User: The target is an enzyme of heme biosynthesis from Cytophagales, possibly just one domain of it.

Target sequence: MNPDRVKQLEKFLQEDPNDSFSIYALALEYLPSNKLKSEELFNNLLKNHPDYIGTYYHAAALQSELGNIEKAETIYTNGISKAKELNEAHALRELQSAYTNFQFEND

Starting nanobody, numbered sequentially: QVQLQESGGGLVQPGGSLRLSCAASGSVYSILAMGWYRQPPGKQREWVATIISPNRTLYADSVKGRFAISRDNAKNTVYLQMNDLKPEDTAVYYCNAELLSGESWGQGTQVTVSS

Predicted complex (target, then binder):
Amino acid sequence: MNPDRVKQLEKFLQEDPNDSFSIYALALEYLPSNKLKSEELFNNLLKNHPDYIGTYYHAAALQSELGNIEKAETIYTNGISKAKELNEAHALRELQSAYTNFQFEND
Amino acid sequence: QVQLQESGGGLVQPGGSLRLSCAASGSVYSILAMGWYRQPPGKQREWVATIISPNRTLYADSVKGRFAISRDNAKNTVYLQMNDLKPEDTAVYYCNAELLSGESWGQGTQVTVSS
């Protein structure tokens, strides 16, 4: 976690609460040290910025790590559907691979 | 899928200036933001600056007012203009690209500020 970067991103978010990059970058900065804050930020992105395709990979992985298997599956499948809708081939491939591993780990 | 190549490092006296460049190639349309990190001798890598768009830049407090990050979209190149350099700015400087699912790093360029 980079404290100075978190400080600047939070300032940007105060000026523009809908800045998808700032929400996403903050979620990633908090991920190693404050999983609850990271989860809150990813949930904001899923609700308010569903086309921000980078969210789904990380949000689903976090829910799986937290033991919320049904939430994780929903996020993965929604992300795959969204990646197809947006023609985001790289995101689709990454999400499909992550989802396959998730399924294997959770039989 | 994104390759980053840094250049512009070197030896400079205190108070001097350097301009670092980072050329991006490959799947550049997937880049969300680019930035610079540095690793001082014997210390952990630390964040320096990030550029999201031409008017959206962020700086660590230690470099604010002395360093300026910019981007040339036509060349897919990010620059770090470093002014009023101090011995504590001595580090290996790494270019970073934040992608849709992950990040990419350059190999680093050495900056040495020595009296």

All structures and effects here come from computational prediction, not measurement.

The binder's P54, in CDR2, makes no steady target contact. Is the P54G mutant predicted to be a weaker or stronger partner?

Model: Apparently neither. Glycine makes no steady contact either, so the proline ring seems dispensable. The starting design remains the incumbent.

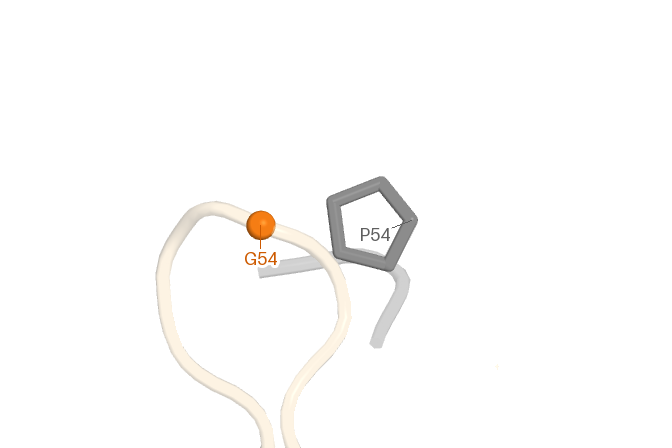
P54G, overlaid with the old side chain gray and the new orange; target residues, blue in close-ups, are too distant to appear. In every panel, a dashed line is a polar contact in that particular model; some don't hold up in repeat predictions, and the text doesn't count them.

User: The binder's L58, in CDR2, rests against the target's Q8, L9 and F12. Is the target expected to be bound less tightly after L58Y?

Model: Yes, far less tightly, and no reliable pose emerges. A bulky aromatic ring probably cannot fit where leucine meets this helix.

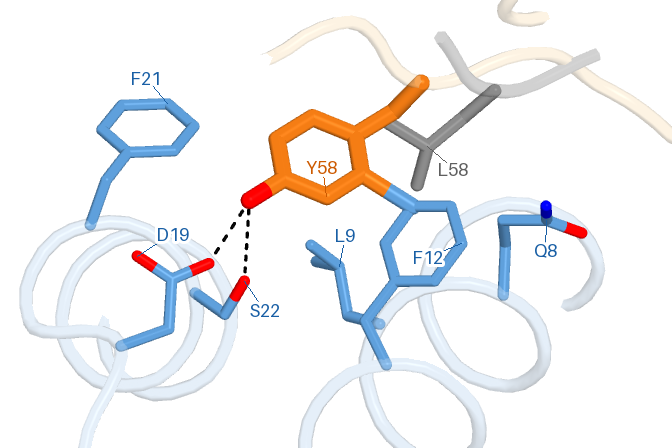
L58Y near the target's Q8, L9 and F12.

User: In CDR3, L100 touches the target's I53 and hydrogen-bonds through its backbone to Y24. True or false: L100I changes predicted binding very little.

Model: True. Isoleucine instead touches the target's A91, and its backbone bonds to H58. The exchange looks roughly even, and leucine stays.

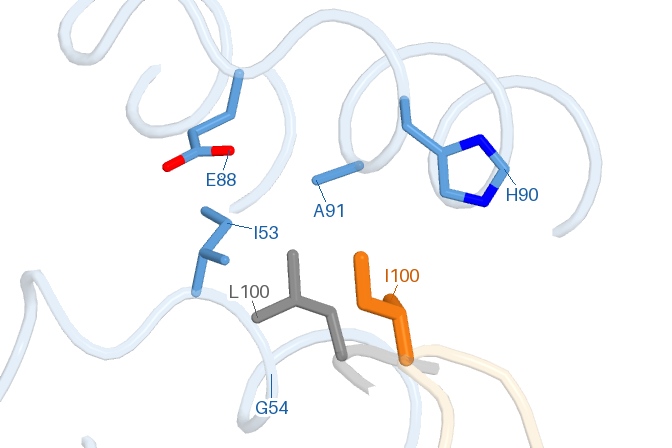
L100I among the target's I53, G54, H90 and A91.

User: A33, in CDR1, lies against the target's F21. What's the likely effect of A33L?

Model: Likely no real change. Leucine reaches the target's A25 and the pose shifts. Hydrogen bonds form to the target's R5 and Q8 while salt bridges to its K7 and R5 break, perhaps cancelling out. Alanine stays.

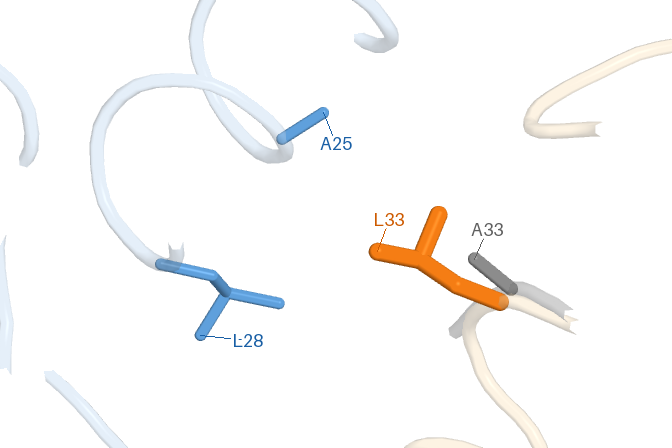
A33L, overlaid, beside the target's A25 and L28.

User: In CDR2, I52 contacts the target's F12 and F21, and R56 pairs with its D19. CDR3's S101 touches its E94. Is I52L+R56G+S101R a weaker or stronger partner in the prediction?

Model: Much weaker, it appears, with no dependable pose. Losing the arginine's salt bridge is one possible cause, but the three mutations cannot be separated.

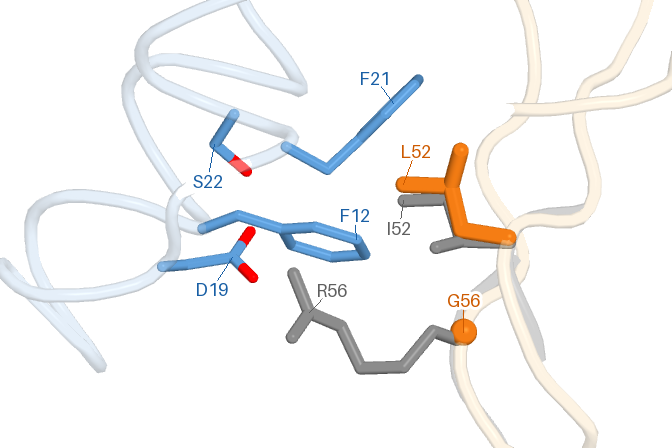
I52L and R56G, overlaid on the earlier pose, near the target's F12, D19 and F21.

User: The binder's I52 sits on the target's F12 and F21, while S53 and P54 have no steady partners. Should the target be bound less tightly after I52L+S53G+P54G?

Model: No, more tightly by prediction, and this becomes the incumbent. L52 meets the target's A25, and both glycines graze F21. The binder's R56 gains a salt bridge to E15, while its T50 and Y59 backbone hydrogen-bond to R5 and Q8, although a few other contacts go. A more flexible CDR2 may settle better, but no single mutation can take the credit.

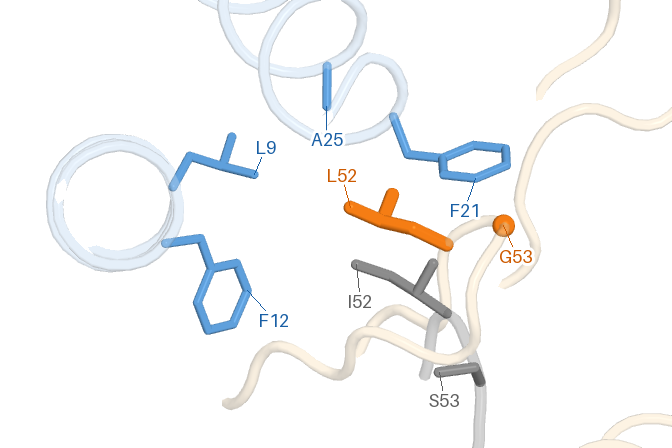
I52L and S53G near the target's F12, F21 and A25.

User: The binder's G53 now brushes the target's F21. True or false: compared with the incumbent, G53V changes binding very little.

Model: False; predicted binding deteriorates. Valine finds no steady partner. CDR1 gains contact with the target's F21, but the binder's L52 leaves A25 and its R56 loses D19. A branched side chain may distort the loop.

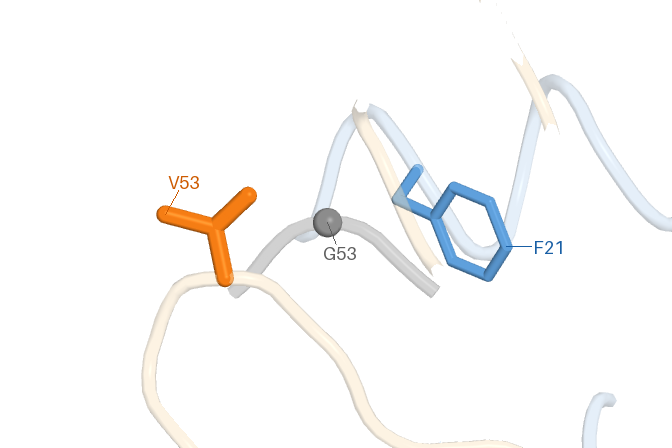
G53V beside the target's F21.

User: The binder's R56 lies on the target's F12 and forms salt bridges with E15 and D19. What's the likely effect of R56V?

Model: Likely a loss in binding. Valine keeps the F12 contact but cannot pair with either acid, and the binder's T50 loses its bond to R5. Nonpolar contact alone seems insufficient here.

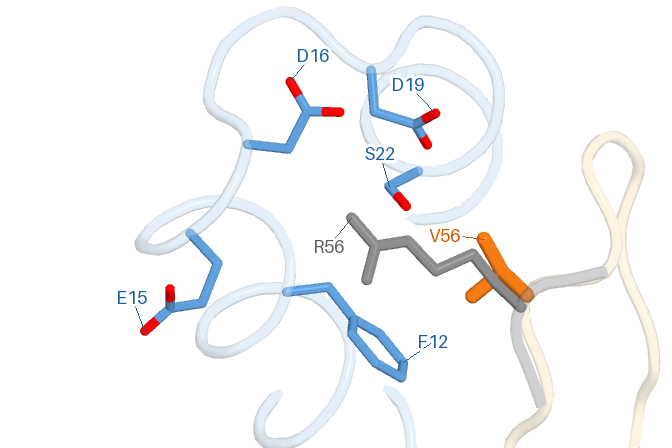
R56V near the target's F12, E15 and D19.

User: In CDR2, L52 touches the target's A25, T57 skims Q8 and F12, and the Y59 backbone bonds to Q8. Is L52I+T57P+Y59W predicted to be weaker or stronger?

Model: Weaker, it appears. I52 moves to the target's F21, P57 makes no steady contact, and W59 only grazes Q8. The binder's R56 also loses E15. Proline may strain the backbone, though any of the three could be responsible.

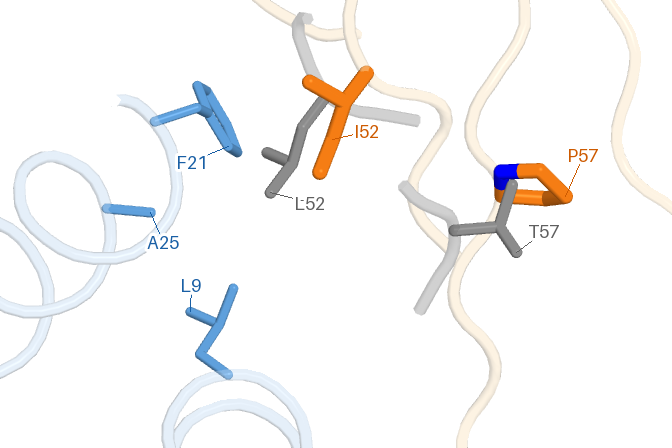
L52I and T57P near the target's L9, F21 and A25.

User: The binder's R56 engages the target's F12, E15 and D19, and L58 its Q8, L9 and F12. S101 touches the target's Y57 and bonds to E94. Is the target expected to be bound less tightly after R56L+L58F+S101N?

Model: Yes, far less tightly, with no trustworthy pose. This removes the charge at 56 and puts a ring at 58, each resembling an earlier setback. The asparagine's share is unknown.

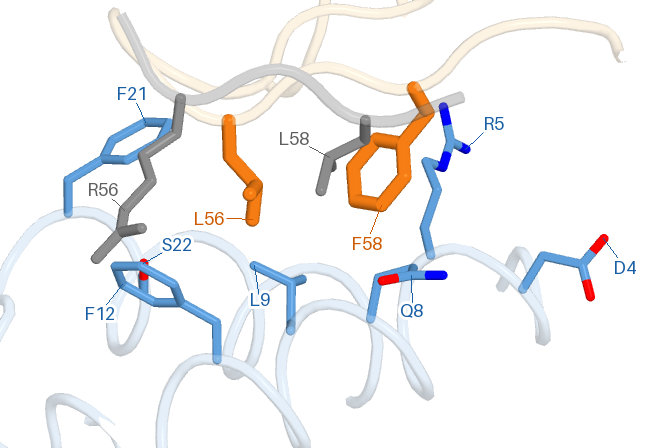
R56L and L58F near the target's Q8, L9, F12 and F21.

User: The binder's T57 only skims the target's Q8 and F12. True or false: T57W changes binding very little.

Model: False; computed binding deteriorates. Tryptophan merely skims the same residues, while the binder's L100 loses the target's G54 and E94. The local contacts don't explain that distant loss.

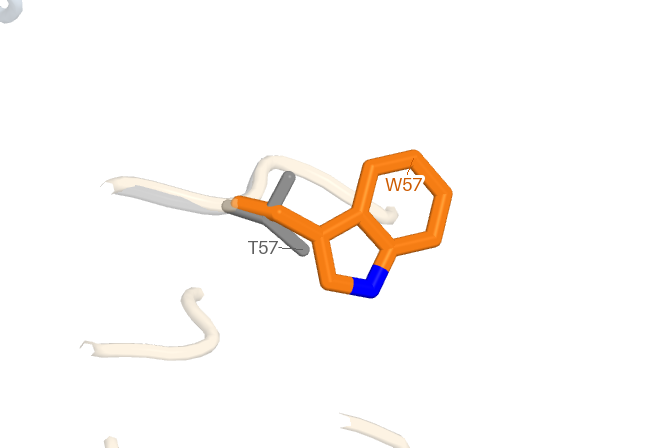
T57W, with no target residue near enough to draw.

User: R56Y+T57K+S101Y replaces the binder's arginine on the target's F12, E15 and D19, its threonine near Q8 and F12, and its serine on Y57 and E94. What's the likely effect?

Model: Likely a large loss in binding, and the pose is unresolved. The neighbouring lysine may be no substitute for the arginine, though either tyrosine could also interfere.

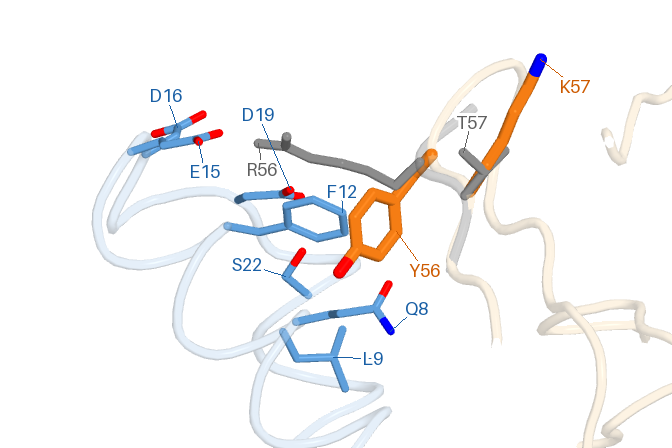
R56Y and T57K, overlaid on the earlier pose, near the target's F12, E15 and D19.

User: Y29, in CDR1, leans on the target's H90 and hydrogen-bonds to it. Is Y29F a weaker or stronger partner in the prediction?

Model: Apparently neither. Phenylalanine has no steady contact, but the binder's S30 now touches H90, which may compensate. Tyrosine stays.

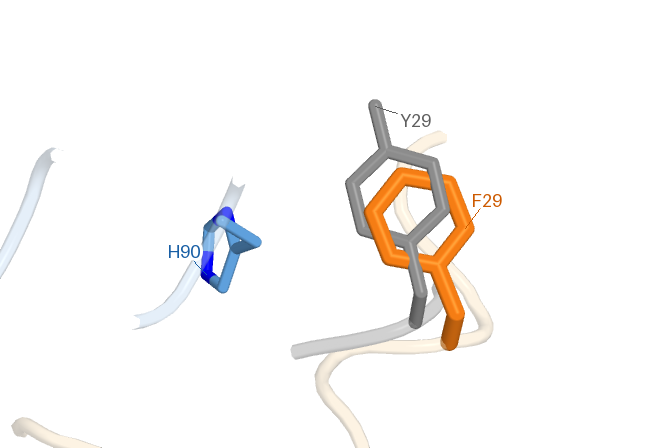
Y29F beside the target's H90.

User: L32, in CDR1, rests on the target's Y24. Should the target be bound less tightly after L32S?

Model: No, more tightly by prediction, making this the new incumbent. Serine only brushes Y24, but the binder's L52 gains contact with F21. A smaller side chain may let the neighbouring CDR2 sit closer.

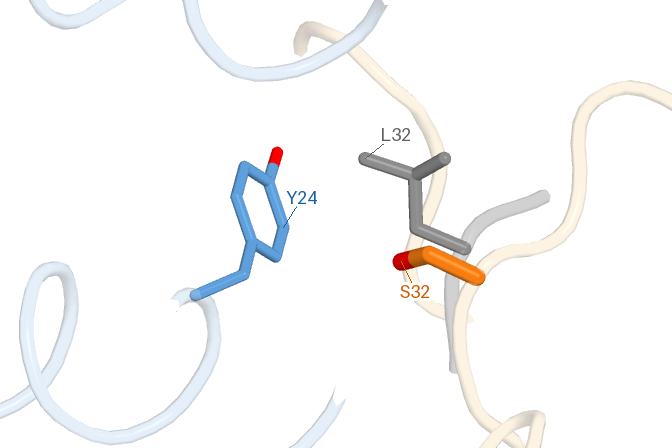
L32S beside the target's Y24.

User: The binder's Y29, T50 and Y59 backbone hydrogen-bond to the target's H90, R5 and Q8, respectively. True or false: Y29F+T50V+Y59H changes predicted binding very little.

Model: True, so the incumbent stands. F29 touches the target's H90, V50 lies against R5, and H59 keeps the backbone bond, which needs no particular side chain. The binder's Y37 takes over hydrogen-bonding to R5, and this and other gains may offset R56 losing E15.

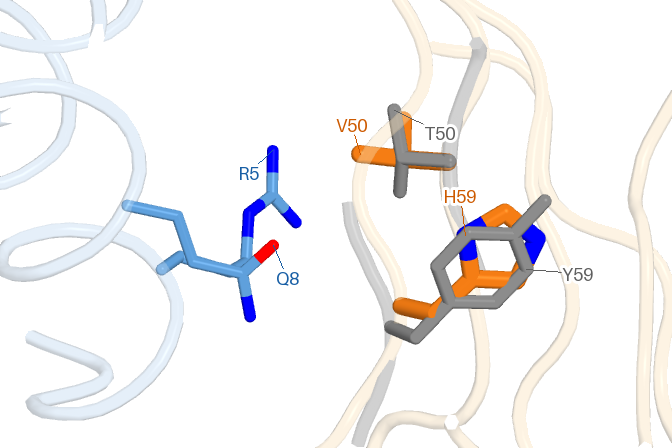
Y59H and T50V near the target's R5 and Q8.

User: E98, in CDR3, forms a salt bridge with the target's R5. What's the likely effect of E98R?

Model: Likely a gain in binding, and it becomes the incumbent. Arginine lies against the target's L28. The target's R5 loses the binder's E98 and T50 but picks up Y37 and L58, and the binder's S32 settles onto Y24. The long side chain and this repacking seemingly outweigh the salt bridge and a lost bond from S101 to the target's E94.

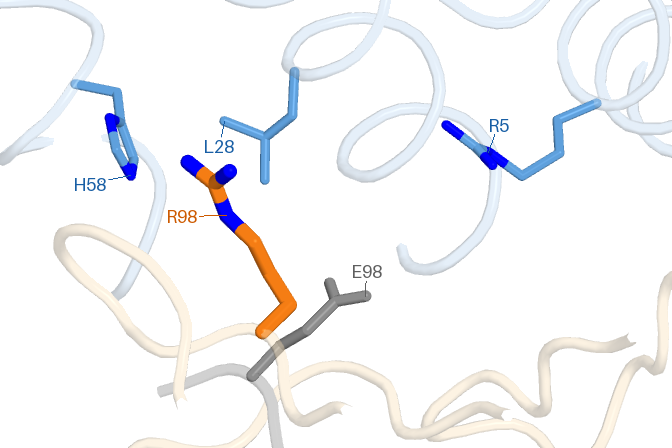
E98R near the target's R5, L28 and H58.

User: The binder's L58 now contacts the target's R5, Q8, L9 and F12. Is L58Q predicted to be a weaker or stronger partner?

Model: Much weaker, it appears, with no convincing pose. Glutamine is near leucine in size but polar. Taken with L58Y, this suggests the site needs a side chain both compact and nonpolar.

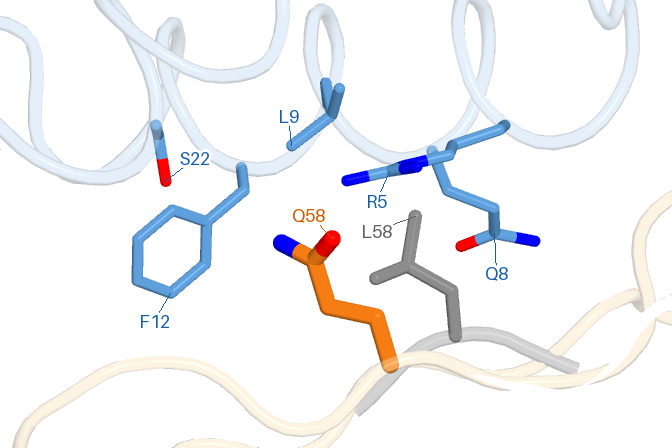
L58Q among the target's R5, Q8, L9 and F12.

User: The binder's G53 grazes the target's F21, R56 engages F12, E15 and D19, and L58 sits on R5, Q8, L9 and F12. Is the target expected to be bound less tightly after G53R+R56E+L58F?

Model: Yes, far less tightly, and no credible pose is found. Glutamate would face two target acids, and added bulk at 53 and 58 could crowd the interface. Their separate effects are unknown.

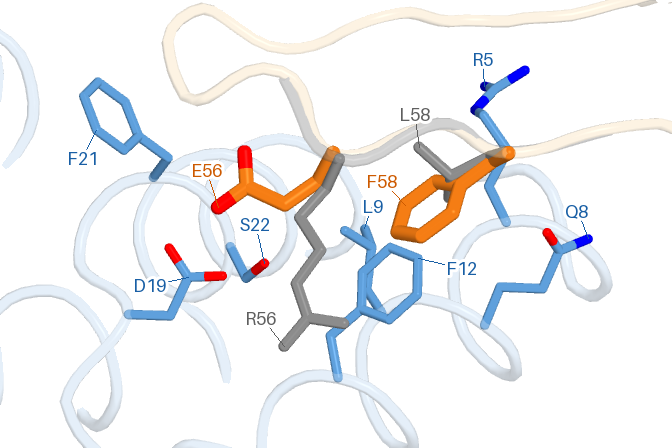
L58F and R56E, overlaid on the earlier pose, near the target's L9, F12 and D19.

User: In the current incumbent, Y29 touches the target's H90 without a hydrogen bond. True or false: Y29F changes binding very little here.

Model: False; predicted binding deteriorates. F29 has no steady contact, and the binder's Y37 and L52 lose the target's R5 and A25, although L100 gains A91. The earlier Y29F mutants kept some contact with H90, which may explain the difference.

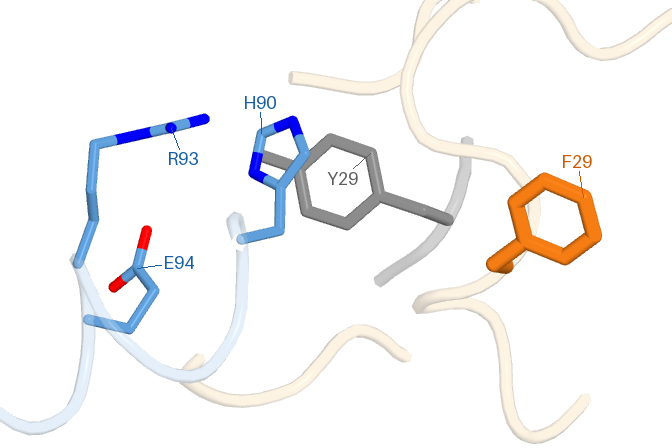
Y29F near the target's H90, R93 and E94.

User: Which design comes out best, and what does this target want?

Model: The best carries L32S+I52L+S53G+P54G+E98R and is predicted to bind far better than the start, in a confidently modelled pose.

Final sequence: QVQLQESGGGLVQPGGSLRLSCAASGSVYSISAMGWYRQPPGKQREWVATILGGNRTLYADSVKGRFAISRDNAKNTVYLQMNDLKPEDTAVYYCNARLLSGESWGQGTQVTVSS

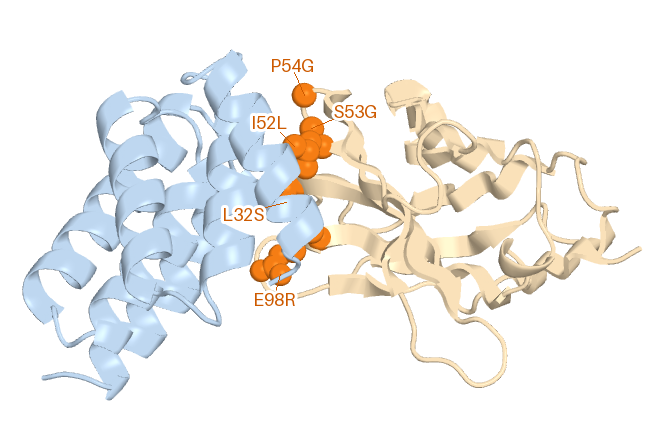
The final complex, with the target pale blue, the binder pale orange and the changed side chains as orange spheres.

The predictions favor an interface anchored by CDR2: leucine at 58 against the target's R5, Q8, L9 and F12, and arginine at 56 lying over F12 to reach E15 and D19. They also favor leucine at 52, on the target's F21 and A25, followed by two glycines, a combination that improved things as a set.

Around that core, they favor a small serine at 32 beside the target's Y24, arginine over glutamate at 98 beside its L28, and tyrosine at 29 on its H90. The framework's Y37 and W47 meet the target's R5, and the Y59 backbone bonds to its Q8. The binder's L100, where isoleucine was also tolerated, touches the target's G54, Y57 and E94.

They disfavor aromatic or polar replacements at 58, loss of the arginine at 56, valine at 53 and tryptophan at 57. A mutation that looks harmless in one design, like Y29F, may cost predicted binding in another.